Designing a nanobody against a Bryopsida PC4 domain protein

The target is the transcriptional coactivator p15 (PC4) C-terminal domain-containing protein from Bryopsida.

Target sequence: MPKRKGNATNHSDEDEEGTNHNQKTISGDGDSVVAVELSRNRKVVVKKFKGKVFVDIREFFNKEGNELPGKKGISLPLDQWKMFQSHFTGIQELIQSLN

Starting nanobody, numbered sequentially along the chain: QVQLQESGGGLVAAGGSLRLSCAASGNTDSIGYMGWYRQAPGKERELVASISDDGSTNYADSVKGRFTISRDNAKNTVYLAMASLKPEDTAVYYCAAMAYGFSPFFADDEDAYDYWGQGTQVTVSS

Modelled complex:
Amino acid sequence: MPKRKGNATNHSDEDEEGTNHNQKTISGDGDSVVAVELSRNRKVVVKKFKGKVFVDIREFFNKEGNELPGKKGISLPLDQWKMFQSHFTGIQELIQSLN
Amino acid sequence: QVQLQESGGGLVAAGGSLRLSCAASGNTDSIGYMGWYRQAPGKERELVASISDDGSTNYADSVKGRFTISRDNAKNTVYLAMASLKPEDTAVYYCAAMAYGFSPFFADDEDAYDYWGQGTQVTVSS
């Protein structure tokens, strides 16, 4: 969301099925797709801007009917996302060992 | 929507100082980075300085050591303290703001800033 913009300048991320719709949201400067709704106010958003893909995991809040990104979150460039992905099995094993 | 209002521009002699202010209103809780760009006559607009809500800053090389960006989150206001001004600092200075979700990766990318002020003229006389 670049020169764009908070949500105000993107096309909507409409999802008739509720989540995980790969519909491209186009602004003047980028694309944004909600990939996962982790909770009512926490989402995983996949974004592309100037040819770079990154993953934003973030809290959102509602203000006057607008859903806006909040400051709690992290934006992972693609190389960091791939690093996380390559360790997913190990993370899952740690989760099992501590449960 | 976020609206940005600059103030503090004007005419100043070389070697002098000015302090620009930019007040943000509207949906300011979604704003991660704020910054200042400038455009001299006949030139493209360029980054001067940017600051995140946690205080991380970037500066153009041409202003390092002379300009200081600061931010008062309670007032939703960003400031540019300009010292040791030179005639080449003459430009229209624009306040800009970027929503969360982009900030560290694009803090110096003009196209990532969604909201812009109208600009304030700074003229440094020789």
């Amino acid at each position: 969301m670049p020169k764009r913009k908070g949500n105000a300048t993107n096309h909507s991320d409409e999802d008739e099925e509720g989540t995980n719709h790969n519909q491209k949201t186009i602004s003047g400067d980028g694309d944004s797709v909600v990939a996962v709704e982790l909770s009512r106010n926490r989402k995983v958003v996949v974004k592309k801007f100037k040819g770079k893909v990154f993953v934003d995991i973030r809290e959102f809040f509602n203000k006057e009917g607008n859903e806006l990104p909040g400051k709690k979150g992290i934006s992972l460039p693609l190389d960091q996302w791939k690093m996380f992905q390559s360790h997913f099995t190990g993370i899952q094993e740690l989760i099992q060992s501590l449960n | 929507q976020v609206q940005l209002q600059e103030s503090g521009g004007g005419l100043v002699a070389a070697g002098g100082s000015l302090r620009l202010s930019c007040a943000a209103s509207g949906n300011t809780d979604s704003i991660g980075y704020m910054g200042w760009y400038r455009q001299a006559p006949g030139k493209e607009r360029e980054l001067v300085a940017s600051i995140s809500d946690d205080g991380s800053t970037n500066y153009a090389d041409s202003v390092k050591g002379r300009f200081t960006i600061s931010r008062d989150n309670a007032k939703n206001t960003v400031y540019l303290a300009m010292a040791s001004l030179k005639p080449e600092d003459t430009a229209v200075y624009y306040c800009a703001a970027m929503a969360y979700g982009f900030s560290p990766f694009f803090a110096d990318d003009e196209d990532a800033y969604d909201y812009w002020g109208q600009g304030t003229q700074v003229t440094v006389s020789s």

All structures and binding effects described here are computed, and none is measured.

Q: Trial 1 makes Asn27Trp in the nanobody's CDR1 loop and Asp114Arg in CDR3. Asn27 rests on the target's Leu68, and Asp114 lies against its Lys5, hydrogen-bonding to the backbone. How does this compare with the starting design, the first baseline?

A: It comes out behind in the prediction, with no reliable placement on the target. Arginine may be repelled by Lys5, though either replacement could be responsible.

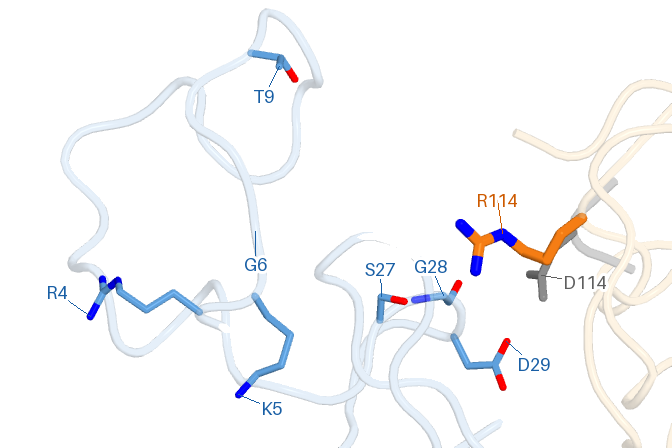
Asp114Arg near the target's Arg4, Lys5 and Gly6, with the old side chain gray, the new one orange and target residues blue. Only one of the repeated predictions is pictured each time, with dashes for its possible hydrogen bonds; the text follows the consensus of the predictions, so the two can differ.

Q: Trial 2 pairs Asn27Trp, at the contact with target Leu68, with Phe105Glu in CDR3, where the ring touches target Lys52 and Pro77. What happens?

A: The pair is predicted to weaken binding. The complex is too uncertain to read, so the lost ring packing is only a possible cause.

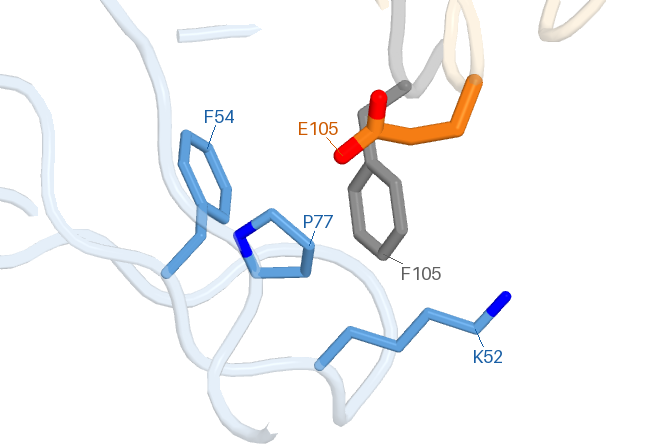
Phe105Glu beside the target's Lys52, Phe54 and Pro77.

Q: Trial 3 makes Thr28Asp and Ser30Met in CDR1. Thr28 has no consistent partner, while Ser30 touches the target's Phe61. How does it fare?

A: It is inferior by the score and lacks a dependable binding position. Methionine may be too long for the space beside Phe61.

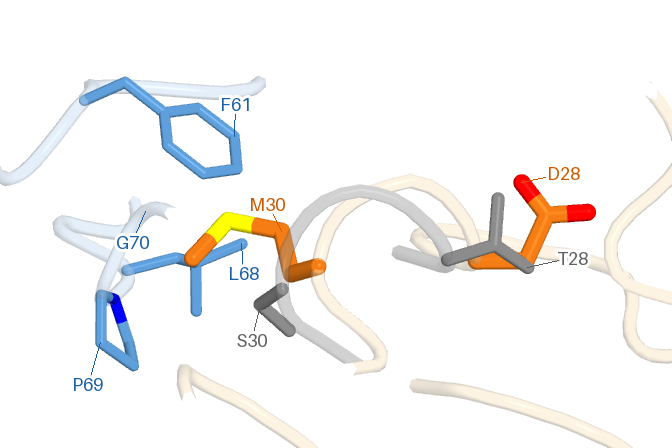
Ser30Met and Thr28Asp near the target's Phe61, Leu68 and Pro69.

Q: Trial 4 combines Ser30Thr, against target Phe61, with Asp53Ser in CDR2, where the aspartate grazes target Lys71. What is the effect?

A: The modelled interaction gets weaker, and no clear arrangement emerges. Removing a negative charge near Lys71 may cost more than so light a contact suggests.

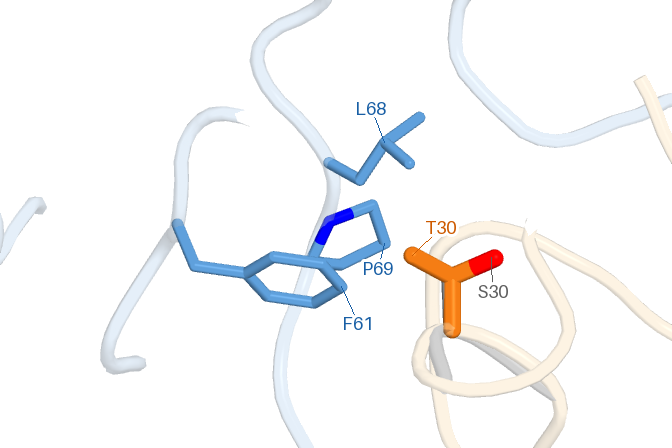
Ser30Thr beside the target's Phe61, Leu68 and Pro69.

Q: Trial 5 joins Asn27Trp, next to target Leu68, with Pro104Glu at a CDR3 position that has no regular target contact. What follows?

A: This design is predicted to bind better and becomes the baseline. Trp27 spreads across the target's Lys63, Glu64, Asn66 and Leu68 and hydrogen-bonds to Glu64. Glu104 finds no lasting partner, while the binder's Phe105 leaves Lys52 and its Asp114 leaves Lys5. The broad indole ring plausibly helps, but it was also present in trials 1 and 2, so its companion matters. Glu104 may alter the loop's shape or suit this lysine-rich surface.

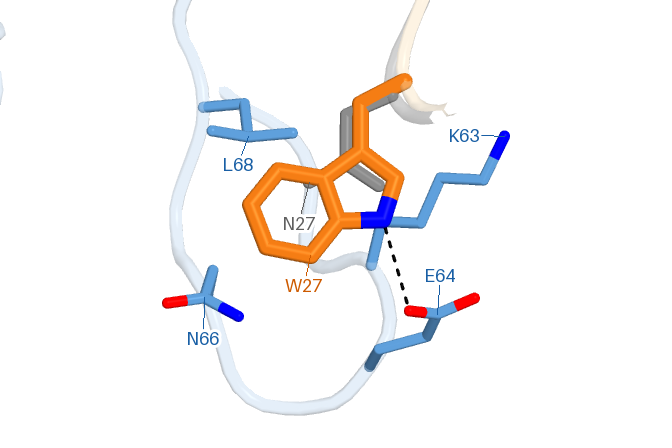
Asn27Trp with the target's Lys63, Glu64, Asn66 and Leu68.

Q: Trial 6 makes Ser30Thr and Phe105Glu. In this baseline, Ser30 touches the target's Phe61 and Pro69, and Phe105 its Pro77. How does the pair do?

A: The modelled interaction gets stronger, and both replacements are kept. Thr30 sits against Phe61 and Leu68 and hydrogen-bonds to the backbone of Pro69, apparently using both its methyl and its hydroxyl. Glu105 forms a salt bridge with target Lys52, and the binder's Ser103 gains a backbone hydrogen bond to target Ser75. Each replacement appeared in an earlier losing pair, so the surrounding sequence seems to matter.

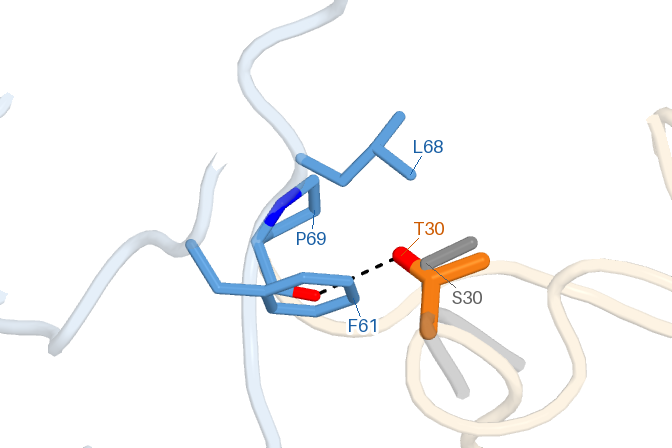
Ser30Thr with the target's Phe61, Leu68 and Pro69.

Q: Trial 7 makes Gly101Val and Asp111Ser in CDR3. Gly101 hydrogen-bonds through its backbone to the target's Lys47, and Asp111 forms a salt bridge with its Lys50. What results?

A: Binding is predicted to be much worse, with no trustworthy complex. Serine cannot supply the charge, and valine may crowd a close backbone approach.

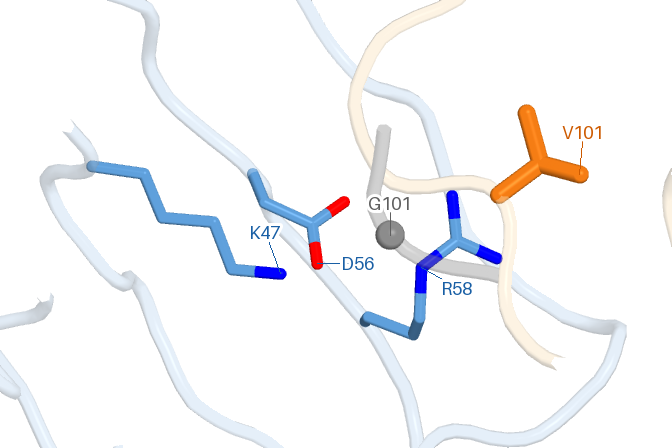
Gly101Val near the target's Lys47, Asp56 and Arg58.

Q: Trial 8 introduces Asp29Tyr, where CDR1 leans on target Phe61, and Asp111Trp, at the salt bridge to target Lys50. How do the aromatic rings fare?

A: They come out far behind in the prediction, and the nanobody's position is unresolved. Losing two negative charges against a basic surface may outweigh any added packing.

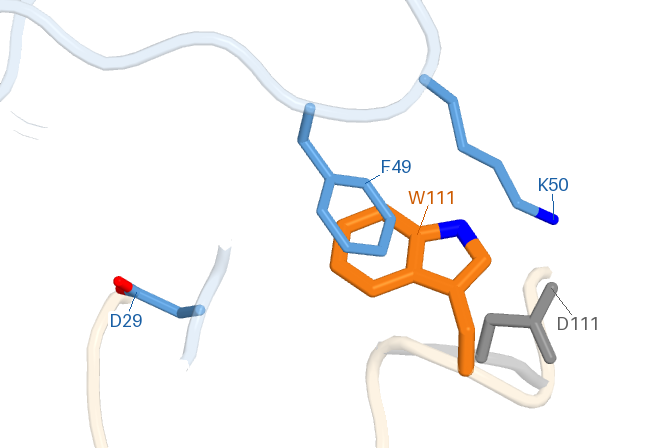
Asp111Trp near the target's Phe49 and Lys50.

Q: Trial 9 makes Phe106Pro and Ala112Pro in CDR3. Phe106 contacts the target's Phe49, Lys52 and Phe54, and Ala112 touches its Phe49. What do the prolines do?

A: They are predicted to weaken binding greatly. No firm placement is found, perhaps because proline restricts the backbone and bends the loop away from the two target rings.

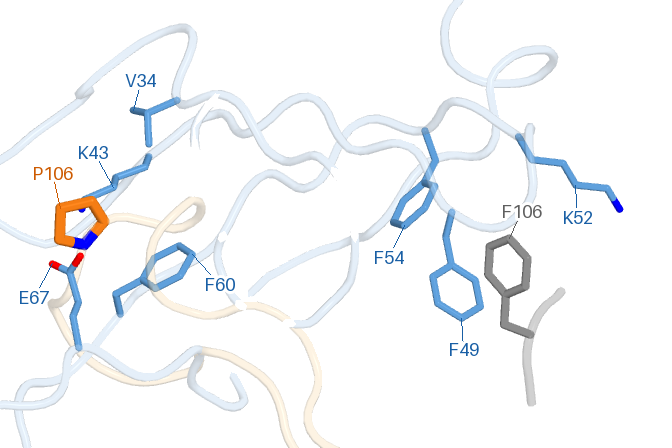
Phe106Pro with the target's Phe49, Lys52 and Phe54.

Q: Trial 10 tries Glu104Lys, at a position without a stable partner, and Phe106Tyr, against target Phe49, Lys52 and Phe54. What is the outcome?

A: The variant is far inferior by the score and has no credible docking. Reversing the charge near target lysines could be costly, as could adding a hydroxyl to a hydrophobic contact.

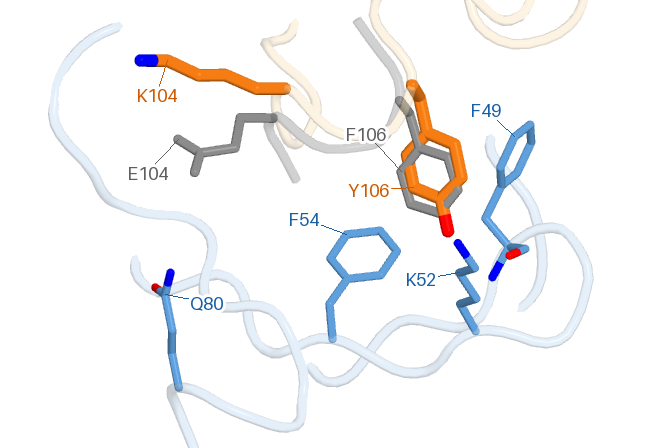
Phe106Tyr and Glu104Lys near the target's Phe49, Lys52, Phe54 and Gln80.

Q: Trial 11 makes Ser103Asn and Phe106Ile. Ser103 touches the target's Phe54 and bonds through its backbone to Ser75, while Phe106 meets Phe49, Lys52 and Phe54. How does it compare?

A: It comes out ahead in the prediction and is the new baseline. Asn103 hydrogen-bonds to Ser75 and lies against it and Pro77, while Ile106 still covers Phe49 and Phe54. The binder's Glu105 trades its salt bridge for a backbone hydrogen bond to Lys52, touching Pro77 and approaching the like-charged target Asp79. The amide's reach and a compact hydrophobe may seat the loop better, although their contributions cannot be separated.

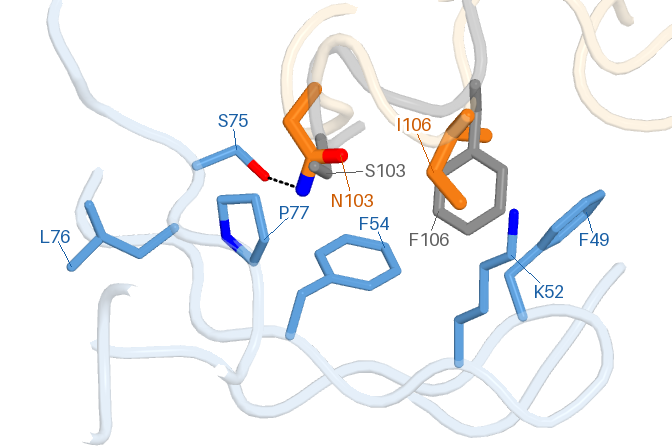
Ser103Asn and Phe106Ile with the target's Phe49, Phe54, Ser75 and Pro77.

Q: Trial 12 makes Ala99Trp and Tyr100Met in CDR3. Ala99 only brushes the target's Pro69, while Tyr100 lies against its Arg58, Pro69, Gly70 and Lys71. What happens?

A: The modelled interaction gets much weaker, leaving no well-defined complex. Methionine lacks the flat ring that suits arginine and proline, and tryptophan may not fit in alanine's place.

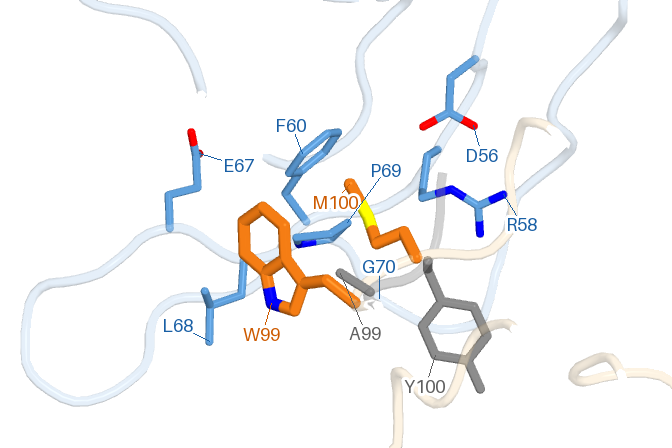
Tyr100Met and Ala99Trp near the target's Arg58, Pro69 and Gly70.

Q: Trial 13 makes Asn103Ser and Glu105Trp. Asn103 engages the target's Ser75 and Pro77, and Glu105 sits by its Lys52, Pro77 and Asp79. How does this fare?

A: It is predicted to bind worse. The nanobody shifts, and Ser103 has no consistent contact. Trp105 reaches the target's Phe54, Ser75, Pro77 and Gln80 and hydrogen-bonds to the Ser75 backbone. The binder's Gly101 gains a backbone bond to target Arg58, and its Phe102 meets target Val45 and Lys47. These gains apparently do not repay the loss of the asparagine's contacts and the negative charge.

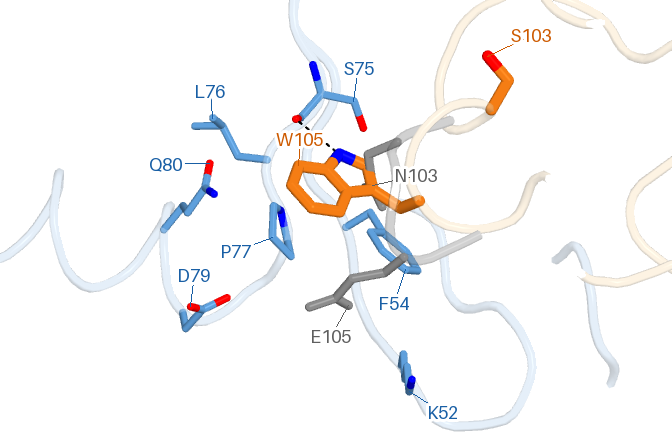
Glu105Trp and Asn103Ser with the target's Phe54, Ser75, Pro77 and Gln80.

Q: Trial 14 makes Asp29Leu and Thr30Gly. Both old residues touch the target's Phe61, and Thr30 also meets Leu68 and bonds to the Pro69 backbone. What is the effect?

A: The design falls far behind in the prediction, with its placement uncertain. Glycine offers neither threonine's packing nor its hydroxyl, and leucine removes a potentially useful charge.

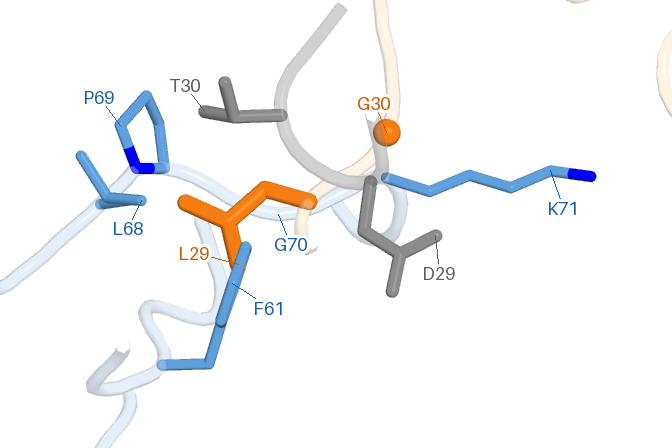
Thr30Gly and Asp29Leu near the target's Phe61, Leu68 and Pro69.

Q: Trial 15 combines Gly101Tyr and Asp109Phe. The Gly101 backbone bonds to target Lys47 and Ser75, while Asp109 touches target Phe49 and forms a salt bridge with Lys50. What follows?

A: Predicted binding is far worse, and no convincing complex forms. As in trial 7, the glycine gains bulk while an acid facing Lys50 disappears, so either could explain it.

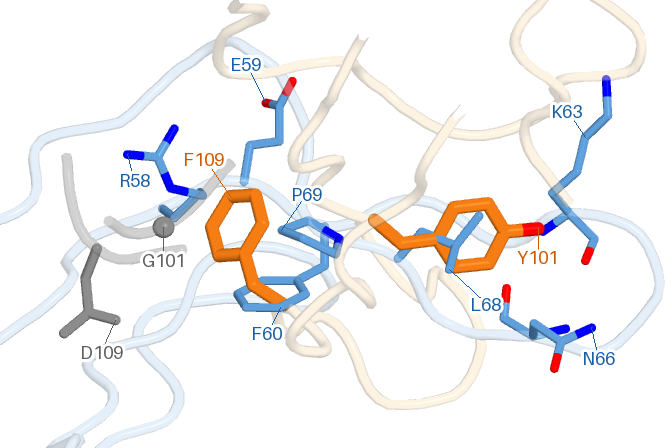
Asp109Phe and Gly101Tyr with the target's Arg58, Phe60, Leu68 and Pro69.

Q: Trial 16 makes Asp109His and Asp111Thr, replacing both aspartates that form salt bridges with the target's Lys50. How does it do?

A: It is much inferior by the score. His109 retains only the contact with target Phe49, and Thr111 touches target Pro2. Both salt bridges vanish, as do the binder's Asn103 contact with Pro77 and its Glu105 backbone bond to Lys52. This suggests that the acids anchor the wider loop and that polarity alone is no substitute.

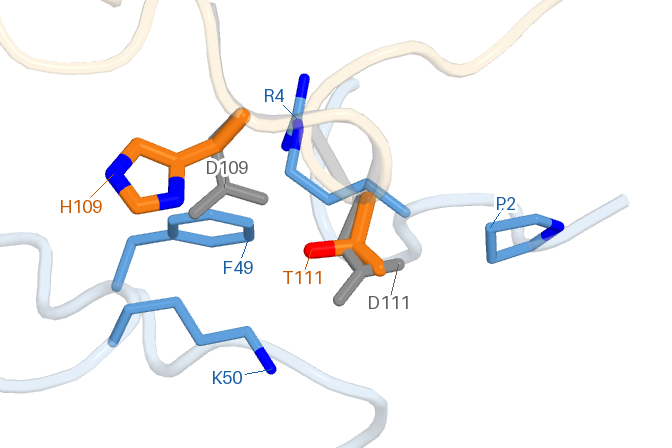
Asp111Thr and Asp109His with the target's Pro2, Phe49 and Lys50.

Q: Trial 17 makes Asp29Asn, beside target Phe61, and Asp111Pro, opposite target Lys50. What results?

A: The pair is predicted to weaken binding sharply and yields no reliable structure. Asparagine keeps aspartate's shape without its charge, while proline removes a salt bridge and may distort the loop.

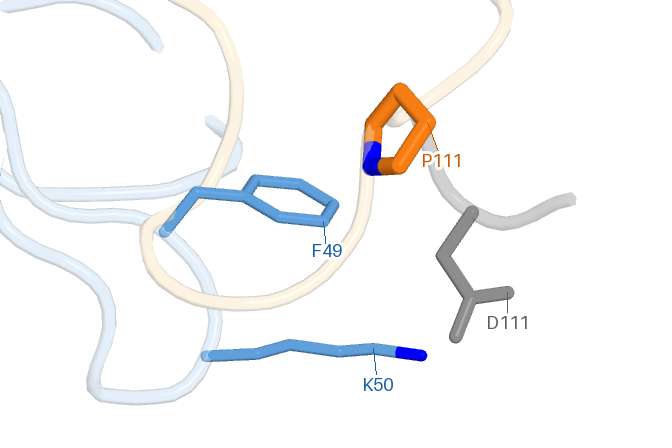
Asp111Pro beside the target's Phe49 and Lys50.

The best design overall is that of trial 11, carrying Asn27Trp, Ser30Thr, Ser103Asn, Pro104Glu, Phe105Glu and Phe106Ile. It is predicted to bind far better than the start, with a confidently modelled interface.

Final sequence: QVQLQESGGGLVAAGGSLRLSCAASGWTDTIGYMGWYRQAPGKERELVASISDDGSTNYADSVKGRFTISRDNAKNTVYLAMASLKPEDTAVYYCAAMAYGFNEEIADDEDAYDYWGQGTQVTVSS

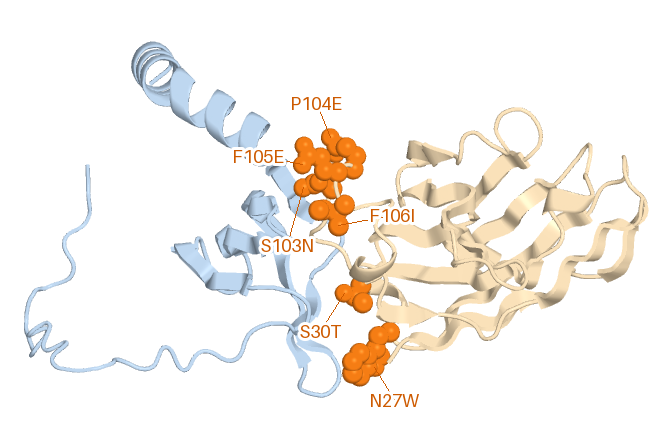
The whole final complex, with the target pale blue, the binder pale orange and the side chains that differ from the start as orange spheres.

The predictions favor a binder that combines negative charge with well-fitted hydrophobic contacts. In CDR3, that means Asp109 and Asp111 facing the target's Lys50, and Phe102, Ile106 and Ala112 covering its Phe49 and Phe54 patch. Tyr100 supplies a ring beside target Arg58 and Pro69, Gly101 allows close backbone bonding, and Asn103 offers an amide to target Ser75. Glutamates at 104 and 105 are carried along, though Glu104 has no steady partner.

In CDR1, the favored residues are a broad Trp27 over the target's Lys63 to Leu68 stretch, and Asp29 and a small, hydroxyl-bearing Thr30 by its Phe61. In CDR2, Asp53 forms a salt bridge with target Lys71.

The predictions argue against removing the acids near Lys50, adding positive charge, enlarging positions 99 and 101, or putting new prolines into CDR3. Because every trial changes two residues, these preferences are firmer for combinations than for single replacements.